# Nanobody mutations at the surface of a DUF2384 protein

The target was a DUF2384 domain-containing protein from Oxalobacteraceae, and the sequence used may represent one domain of it.

Target sequence: MTSATASKIPLPELESAIETLAIQVFKMVQESGNPAGFDASSWVRHWIHLPLPALGGKTPASYLSSSEGRRFISNVLAMTQSGAYA

Starting nanobody (VHH, 123 residues): QVQLQESGGGLVQAGGSLRLSCAASGQTFSLIAMGWFRQAPGKEREFVALINLLIGKTYYADSVQGRFTISRDNAETTVYLQMNSLKPEDTAVYYCAADYLFLGLRASNFAYWGQGTQVTVSS

In silico complex, binder last:
Amino acid sequence: MTSATASKIPLPELESAIETLAIQVFKMVQESGNPAGFDASSWVRHWIHLPLPALGGKTPASYLSSSEGRRFISNVLAMTQSGAYA
Amino acid sequence: QVQLQESGGGLVQAGGSLRLSCAASGQTFSLIAMGWFRQAPGKEREFVALINLLIGKTYYADSVQGRFTISRDNAETTVYLQMNSLKPEDTAVYYCAADYLFLGLRASNFAYWGQGTQVTVSS
């Protein structure tokens, strides 16, 4: 399944955070929805730049430079799936 | 920014059916929650139904469970509320609501709102 190993320039910390969030979102869609045709990376890249009232008008991207911020944003996204049970 | 436009409201006899539509435009990619609230005169807006656009789950107020069905089209920019077995108590202005998060089912959890469409159920 894996493609041949390709040398990649190290991604900035933001790109790594996006990749991690995209894996999380894809798993949420796979477990609870229909993953066919869903582009998790594109979804996350758009979503992280949206000013959110629940964040006082800040964007999710503004939190991604620290480990605490990345965990916070991951938890916010996880609440979407948890909210399905409330 | 997101703009929401409801349609499909009207006058219907008790026991009848109506189908409401909500078309979303603007930055609709990555919306997580879309749904419906309603407000009768002199009352606060109350939750009716919601669909999570990311995972496809649906939620209903107890008062409409089994009678109302929320759904979306394949483009995921329009949601519908099928209202069956309508009662006079369902008379209200119905508002479409949307948000980029899903943190709860209260009106305060939603940033974007339509103008509303009147539903009147006569006995």
């Amino acid at each position: 399944m894996t493609s041949a190993t390709a040398s990649k320039i190290p991604l900035p910390e933001l790109e790594s955070a996006i990749e991690t969030l995209a894996i999380q979102v894809f798993k949420m869609v796979q477990e609870s929805g229909n993953p066919a045709g869903f582009d998790a990376s594109s979804w996350v890249r758009h979503w992280i730049h949206l000013p959110l009232p629940a964040l006082g008008g800040k964007t999710p991207a503004s939190y991604l430079s620290s480990s605490e911020g990345r965990r916070f944003i991951s938890n916010v996204l996880a609440m979407t799936q948890s909210g399905a049970y409330a | 920014q997101v703009q929401l436009q409801e349609s499909g409201g009207g006058l219907v006899q008790a026991g009848g059916s109506l189908r409401l539509s909500c078309a979303a435009s603007g930055q609709t990619f990555s919306l997580i929650a879309m749904g419906w609230f309603r407000q009768a005169p002199g009352k606060e807006r109350e939750f009716v139904a919601l669909i999570n656009l990311l995972i496809g789950k649906t939620y209903y107020a107890d008062s409409v469970q089994g009678r109302f069905t929320i759904s979306r089209d394949n483009a995921e920019t329009t949601v519908y509320l099928q209202m069956n077995s309508l009662k006079p108590e369902d008379t209200a202005v119905y508002y479409c609501a949307a948000d980029y998060l899903f943190l709860g089912l209260r009106a305060s959890n939603f940033a974007y709102w339509g103008q509303g469409t009147q539903v009147t159920v006569s006995s």

Residues are numbered sequentially along each chain, not by an antibody scheme. The site on the target combined helical residues, including V25, M28, V29, W43, H46, W47, V76, M79 and T80, with loop residues such as F38, L50, L52, P53 and G83.

All structures and changes in binding described here were computed, and none was measured experimentally. Each trial made one mutation in the working design, the best nanobody up to that point, and was compared with it.

## Trial 1: Y100H

Y100, in the binder's CDR3, lay against target L50 and L52 and hydrogen-bonded through its backbone to target W47. Replacing it with histidine was predicted to be harmless, with no gain, and the working design stayed unchanged. H100 kept these contacts, and binder Q27 now touched target L50. The smaller ring apparently covered the leucines adequately.

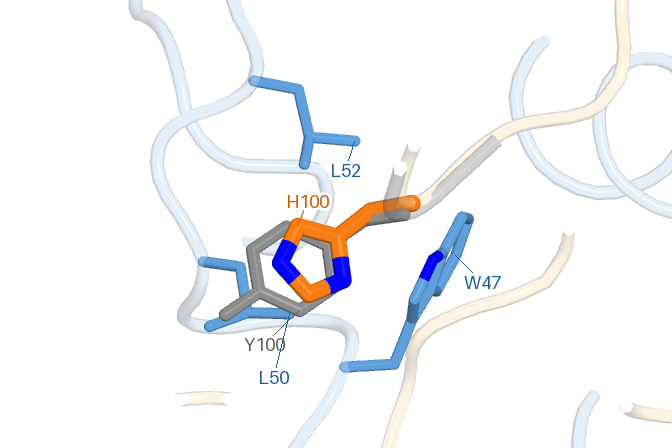
Y100H with target W47, L50 and L52, showing the old side chain in gray, the new one in orange and target residues in blue. These views use one predicted model apiece and draw its polar contacts as dashes; a bond that most other predictions lack is treated as absent in the text.

## Trial 2: Y100F

Y100F removed only the hydroxyl from the ring that rested on target L50 and L52. The predicted effect was neutral, and tyrosine was retained. F100 preserved the leucine contacts and the backbone bond to target W47, suggesting that the hydroxyl contributed little.

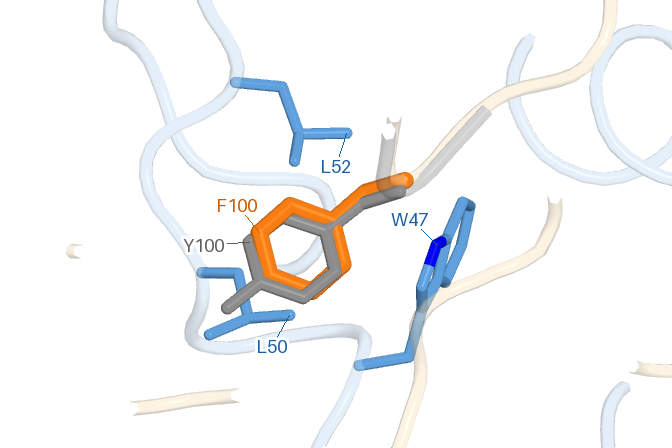
Y100F with target W47, L50 and L52.

## Trial 3: D99L

Binder D99, in CDR3, had no consistent contact with the target. Its mutation to leucine was predicted to be harmful and was discarded.

L99 made no lasting contact either, but the interface shifted elsewhere. Binder S30 lost its packing against target W43 and its hydrogen bond to H46, and binder L54 left target V25. New contacts, from binder F29 to target W43, binder L101 to target L55 and binder F102 to target Y85, did not compensate. The aspartate may help to hold the binding loops in shape.

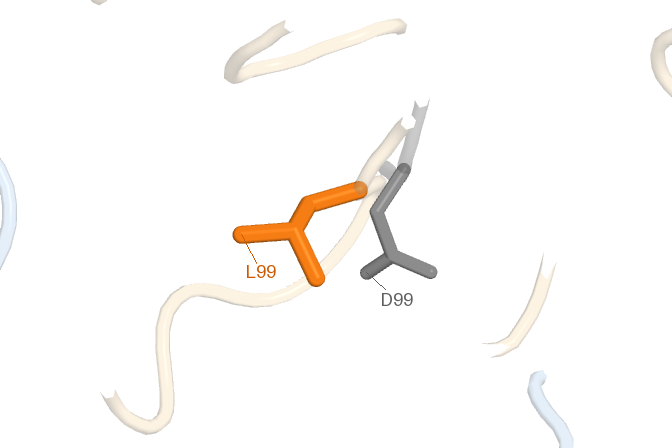
D99L, with no target residue near enough to be drawn.

## Trial 4: K57H

K57, in the binder's CDR2, only grazed target Y85. Histidine here was predicted to be harmless but no better, so lysine stayed. H57 had no regular partner on the target, consistent with a peripheral position where the positive charge mattered little.

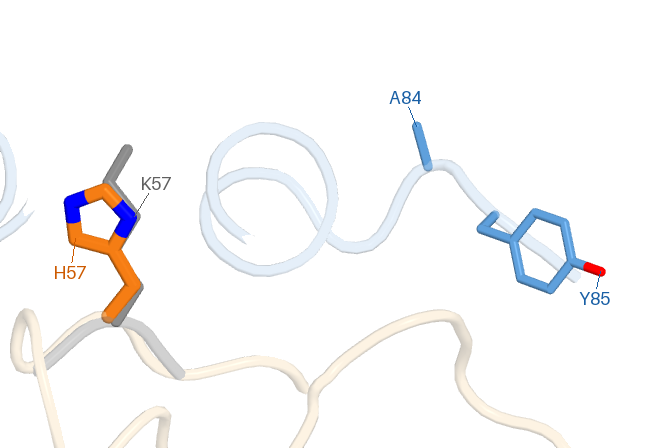
K57H with target A84 and Y85.

## Trial 5: Y100W

Y100W put a larger, fused ring in place of the binder tyrosine that met target L50 and L52. The prediction marked it as harmful, and it was not kept. W100 retained the same partners and the backbone bond to target W47, so the contacts did not explain the decline. The indole may have been too bulky for a place that accepted single rings.

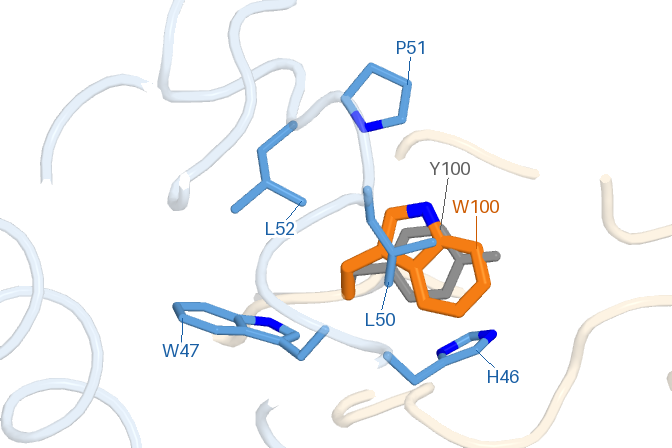
Y100W with target H46, W47, L50, P51 and L52.

## Trial 6: I55S

Binder I55, in CDR2, rested against target M28 and S32. Shortening it to serine had a neutral predicted effect and was not adopted. S55 touched target E31 and formed a backbone-to-backbone hydrogen bond with target S32, while binder L54 picked up the M28 contact. These gains may have offset the lost hydrophobic surface.

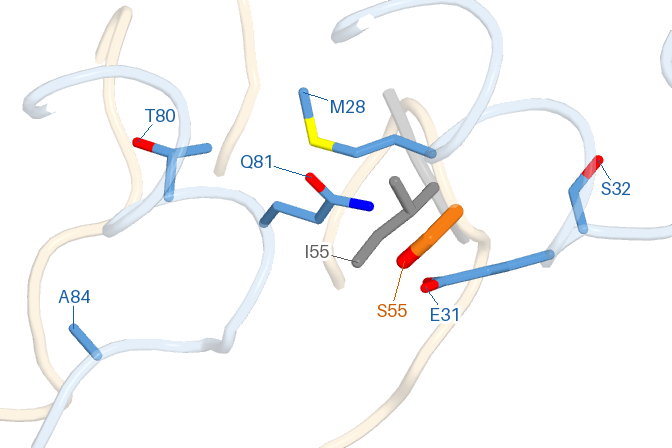
I55S with target M28, E31, S32, T80, Q81 and A84.

## Trial 7: L103W

L103W enlarged a CDR3 side chain that contacted target M79. The mutation was predicted to be harmless, though not helpful, and leucine remained. W103 reached target V76 as well as M79. There seemed to be room for a large hydrophobic group here, but the wider contact brought no evident benefit.

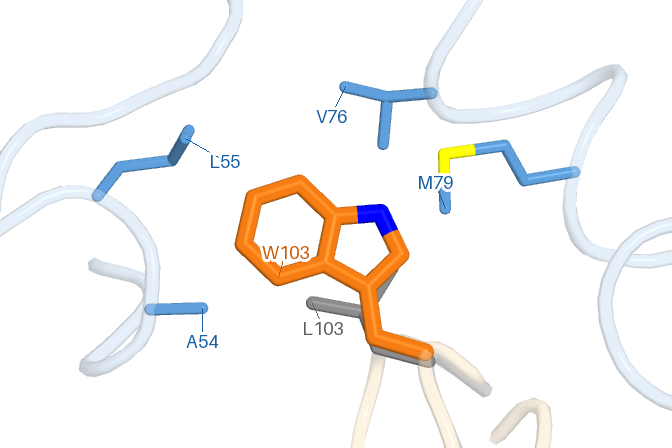
L103W with target A54, L55, V76 and M79.

## Trial 8: Y100K

Lysine was tried in place of binder Y100, the residue bonded to target W47 and seated against L50 and L52. It was predicted to be severely harmful and was rejected. The nanobody could no longer be placed reliably on the target, so no new contacts could be assigned. A flexible, charged chain was probably a poor substitute for a ring beside the leucines.

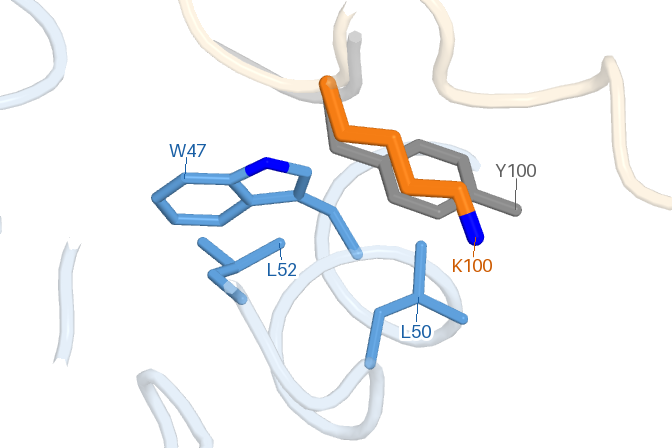
Y100K with target W47, L50 and L52.

## Trial 9: N109D

N109D introduced a negative charge at a CDR3 position that did not regularly engage the target. Predicted binding was essentially unchanged, as was the working design. D109 also stayed clear of the target, which probably explains why the charge was tolerated.

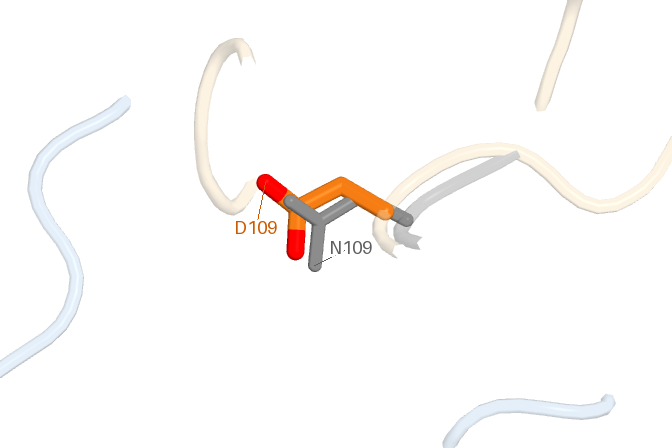
N109D, with no target residue within drawing range.

## Trial 10: Y59F

Binder Y59, in CDR2, made only glancing contact with target G83. The change to phenylalanine was predicted to be harmless and, offering no advantage, was set aside. F59 had no persistent target contact, and the hydroxyl appeared dispensable.

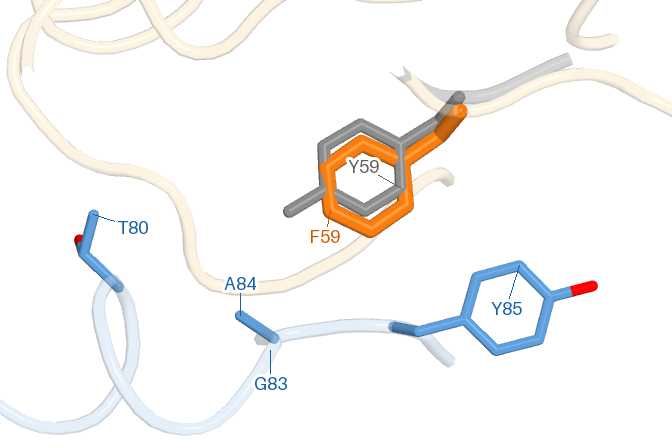
Y59F with target T80, G83, A84 and Y85.

## Trial 11: L54H

Binder L54, in CDR2, nestled among target V25, V29, F38 and W43. Substituting histidine was predicted to be very harmful, and leucine was kept. No trustworthy arrangement of the complex emerged. This nonpolar cluster probably could not satisfy the hydrogen-bonding nitrogens of an imidazole, whose flat shape may also have fitted badly.

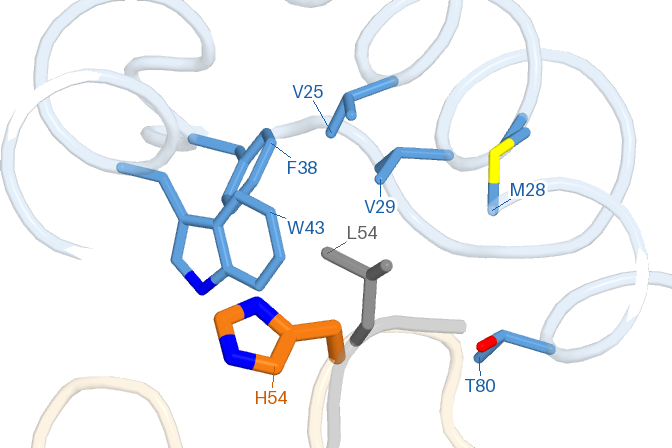
L54H with target V25, M28, V29, F38, W43 and T80.

## Trial 12: I32L

I32, in the binder's CDR1, bridged target W43 and T80. Its isomer leucine was predicted to be harmful and was not carried forward. L32 still met W43 but no longer reached T80. Because the two side chains are similar in size and hydrophobicity, the position of the branch was the likely cause.

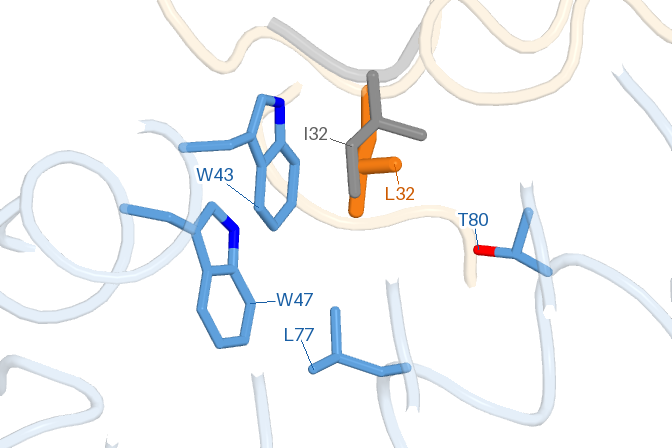
I32L with target W43, W47, L77 and T80.

## Trial 13: I32N

I32N placed a polar amide where the binder's isoleucine had contacted target W43 and T80. A strongly harmful effect was predicted, so isoleucine stayed. N32 hydrogen-bonded to T80 but gave up the packing against both residues. Together with the leucine result, this suggested that the site needed a well-fitted nonpolar group, which a hydrogen bond could not replace.

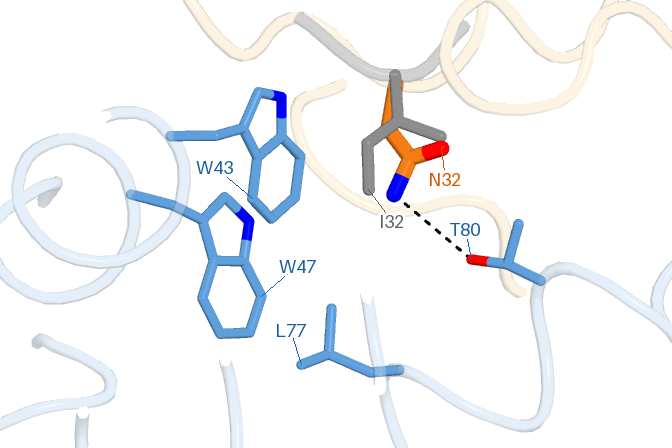
I32N with target W43, W47, L77 and T80.

## Trial 14: Y59K

Y59K exchanged the CDR2 ring that brushed target G83 for a long, positively charged chain. The predicted outcome was neutral, and the mutation was not retained. K59 settled against G83. With phenylalanine and lysine both tolerated, this position seemed to ask little of its side chain.

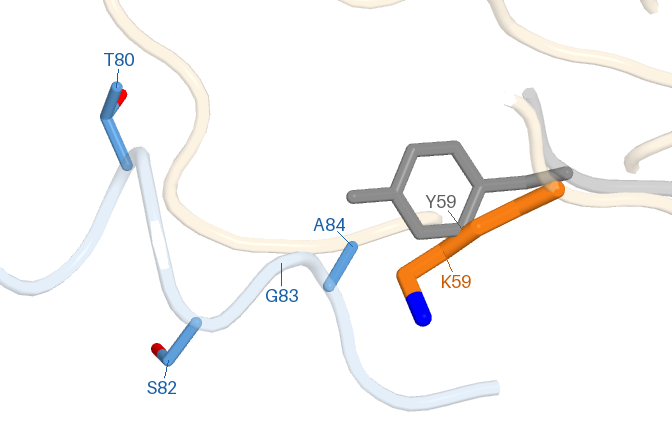
Y59K with target T80, S82, G83 and A84.

## Trial 15: Q27D

Binder Q27, in CDR1, had no stable partner on the target. Aspartate was predicted to be helpful, and the Q27D variant became the working design. D27 formed a hydrogen bond to target H46, while binder S30 lost its own bond to that residue. A carboxylate may be the better partner for histidine, particularly if the imidazole carries some positive charge.

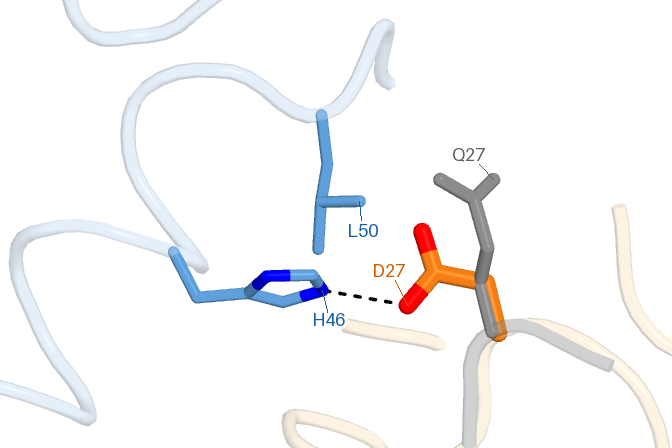
Q27D with target H46 and L50.

## Trial 16: S30N

In the working design, now carrying D27, binder S30 of CDR1 hydrogen-bonded to the backbone of target W43 and lay against W43 and W47. S30N was also predicted to be helpful and was added to the working design.

N30 preserved these interactions and extended to target H46 and L50, and binder D27 gained packing against H46. The larger amide probably filled the space more completely while still satisfying the target backbone.

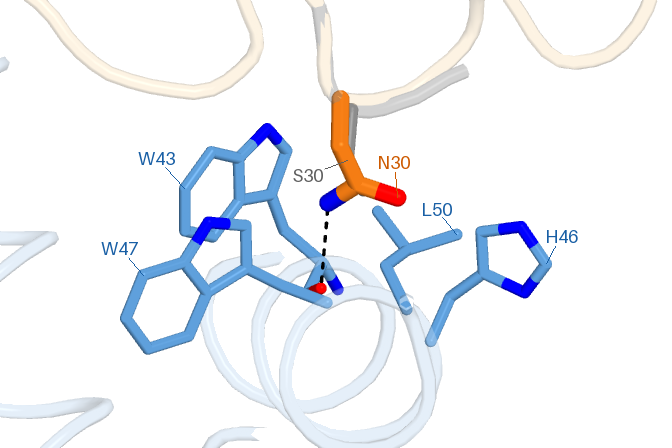
S30N with target W43, H46, W47 and L50.

## Trial 17: L101V

Binder L101, in CDR3, contacted target W47, L52 and V76. Shortening it to valine was helpful according to the prediction, and V101 joined D27 and N30 in the working design.

V101 touched only V76, and a backbone hydrogen bond from binder F102 to target T80 was lost. The contacts therefore did not account for the gain. A compact, β-branched residue may have eased crowding or favored a suitable loop conformation.

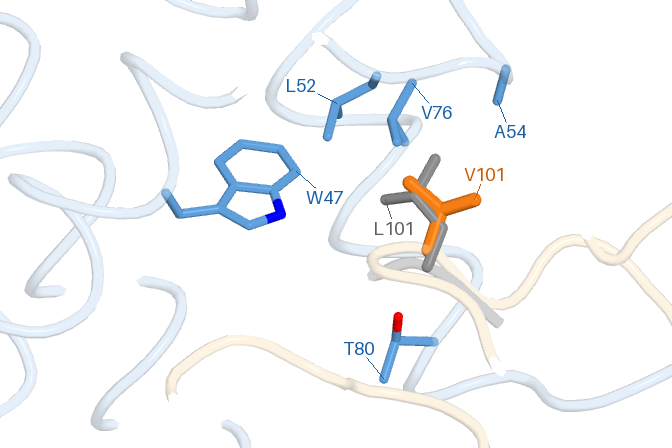
L101V with target W47, L52, A54, V76 and T80.

## Trial 18: N30L

Binder N30 was bonded to the backbone of target W43 and surrounded by W43, H46, W47 and L50. Leucine, similar in size but nonpolar, was predicted to be harmful, and asparagine was kept.

L30 met the same target residues but could not make the hydrogen bond, and binder D27 lost both its bond to and its packing against target H46. Serine and asparagine had each bonded to the W43 backbone, so a polar group here probably helped to position CDR1.

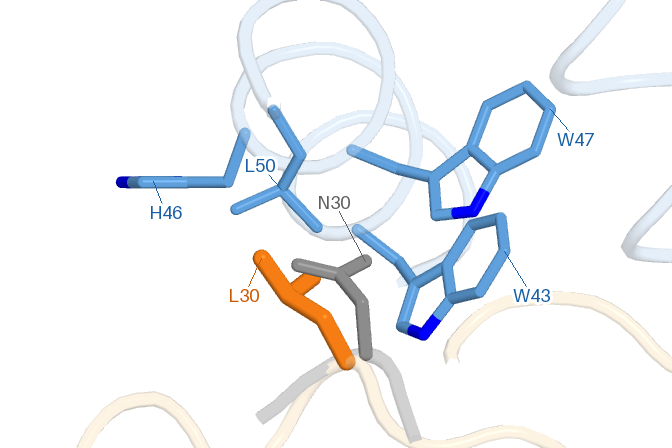
N30L with target W43, H46, W47 and L50.

## The final design

The best design overall carried Q27D, S30N and L101V. It was predicted to bind far better than the starting nanobody, and its interface was modelled with confidence.

Final sequence: QVQLQESGGGLVQAGGSLRLSCAASGDTFNLIAMGWFRQAPGKEREFVALINLLIGKTYYADSVQGRFTISRDNAETTVYLQMNSLKPEDTAVYYCAADYVFLGLRASNFAYWGQGTQVTVSS

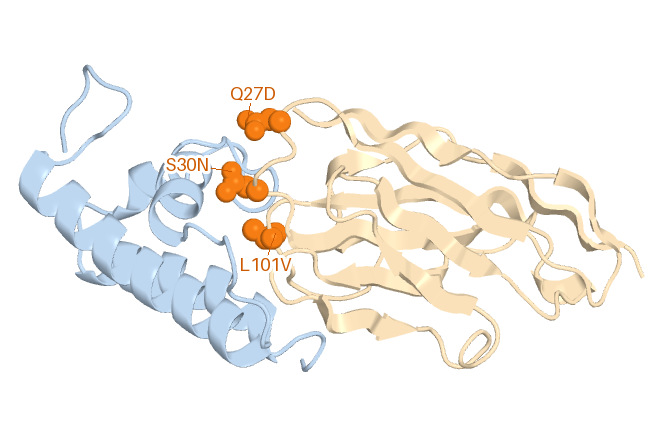
The whole final complex, with the target in pale blue, the binder in pale orange and the side chains that differ from the start as orange spheres.

## What the predictions favored

Around target W43, H46 and W47, the predictions favored combining polar and hydrophobic contacts in CDR1. Binder position 27 did better with an aspartate bonded to target H46, and position 30 did best with an asparagine that both bonded to the W43 backbone and filled the nearby space. Binder position 32 preferred isoleucine spanning target W43 and T80. Binder F29 also lay against target W43 and H46 but was never varied.

In CDR2, leucine at binder position 54 suited the nonpolar cluster of target V25, V29, F38 and W43. In CDR3, position 100 favored a single aromatic ring against target L50 and L52, whether tyrosine, phenylalanine or histidine. Valine was preferred to leucine at position 101, beside target V76, despite its reduced contact. Binder positions 55, 57, 59, 103 and 109 tolerated the substitutions tried without benefiting from them.

The changes to avoid, on these predictions, were above all polar or charged replacements at hydrophobic contacts: asparagine at binder position 32, histidine at 54 and lysine at 100. Smaller penalties came from leucine at 30 or 32, tryptophan at 100, and leucine in place of D99, a binder residue that appeared to matter without touching the target.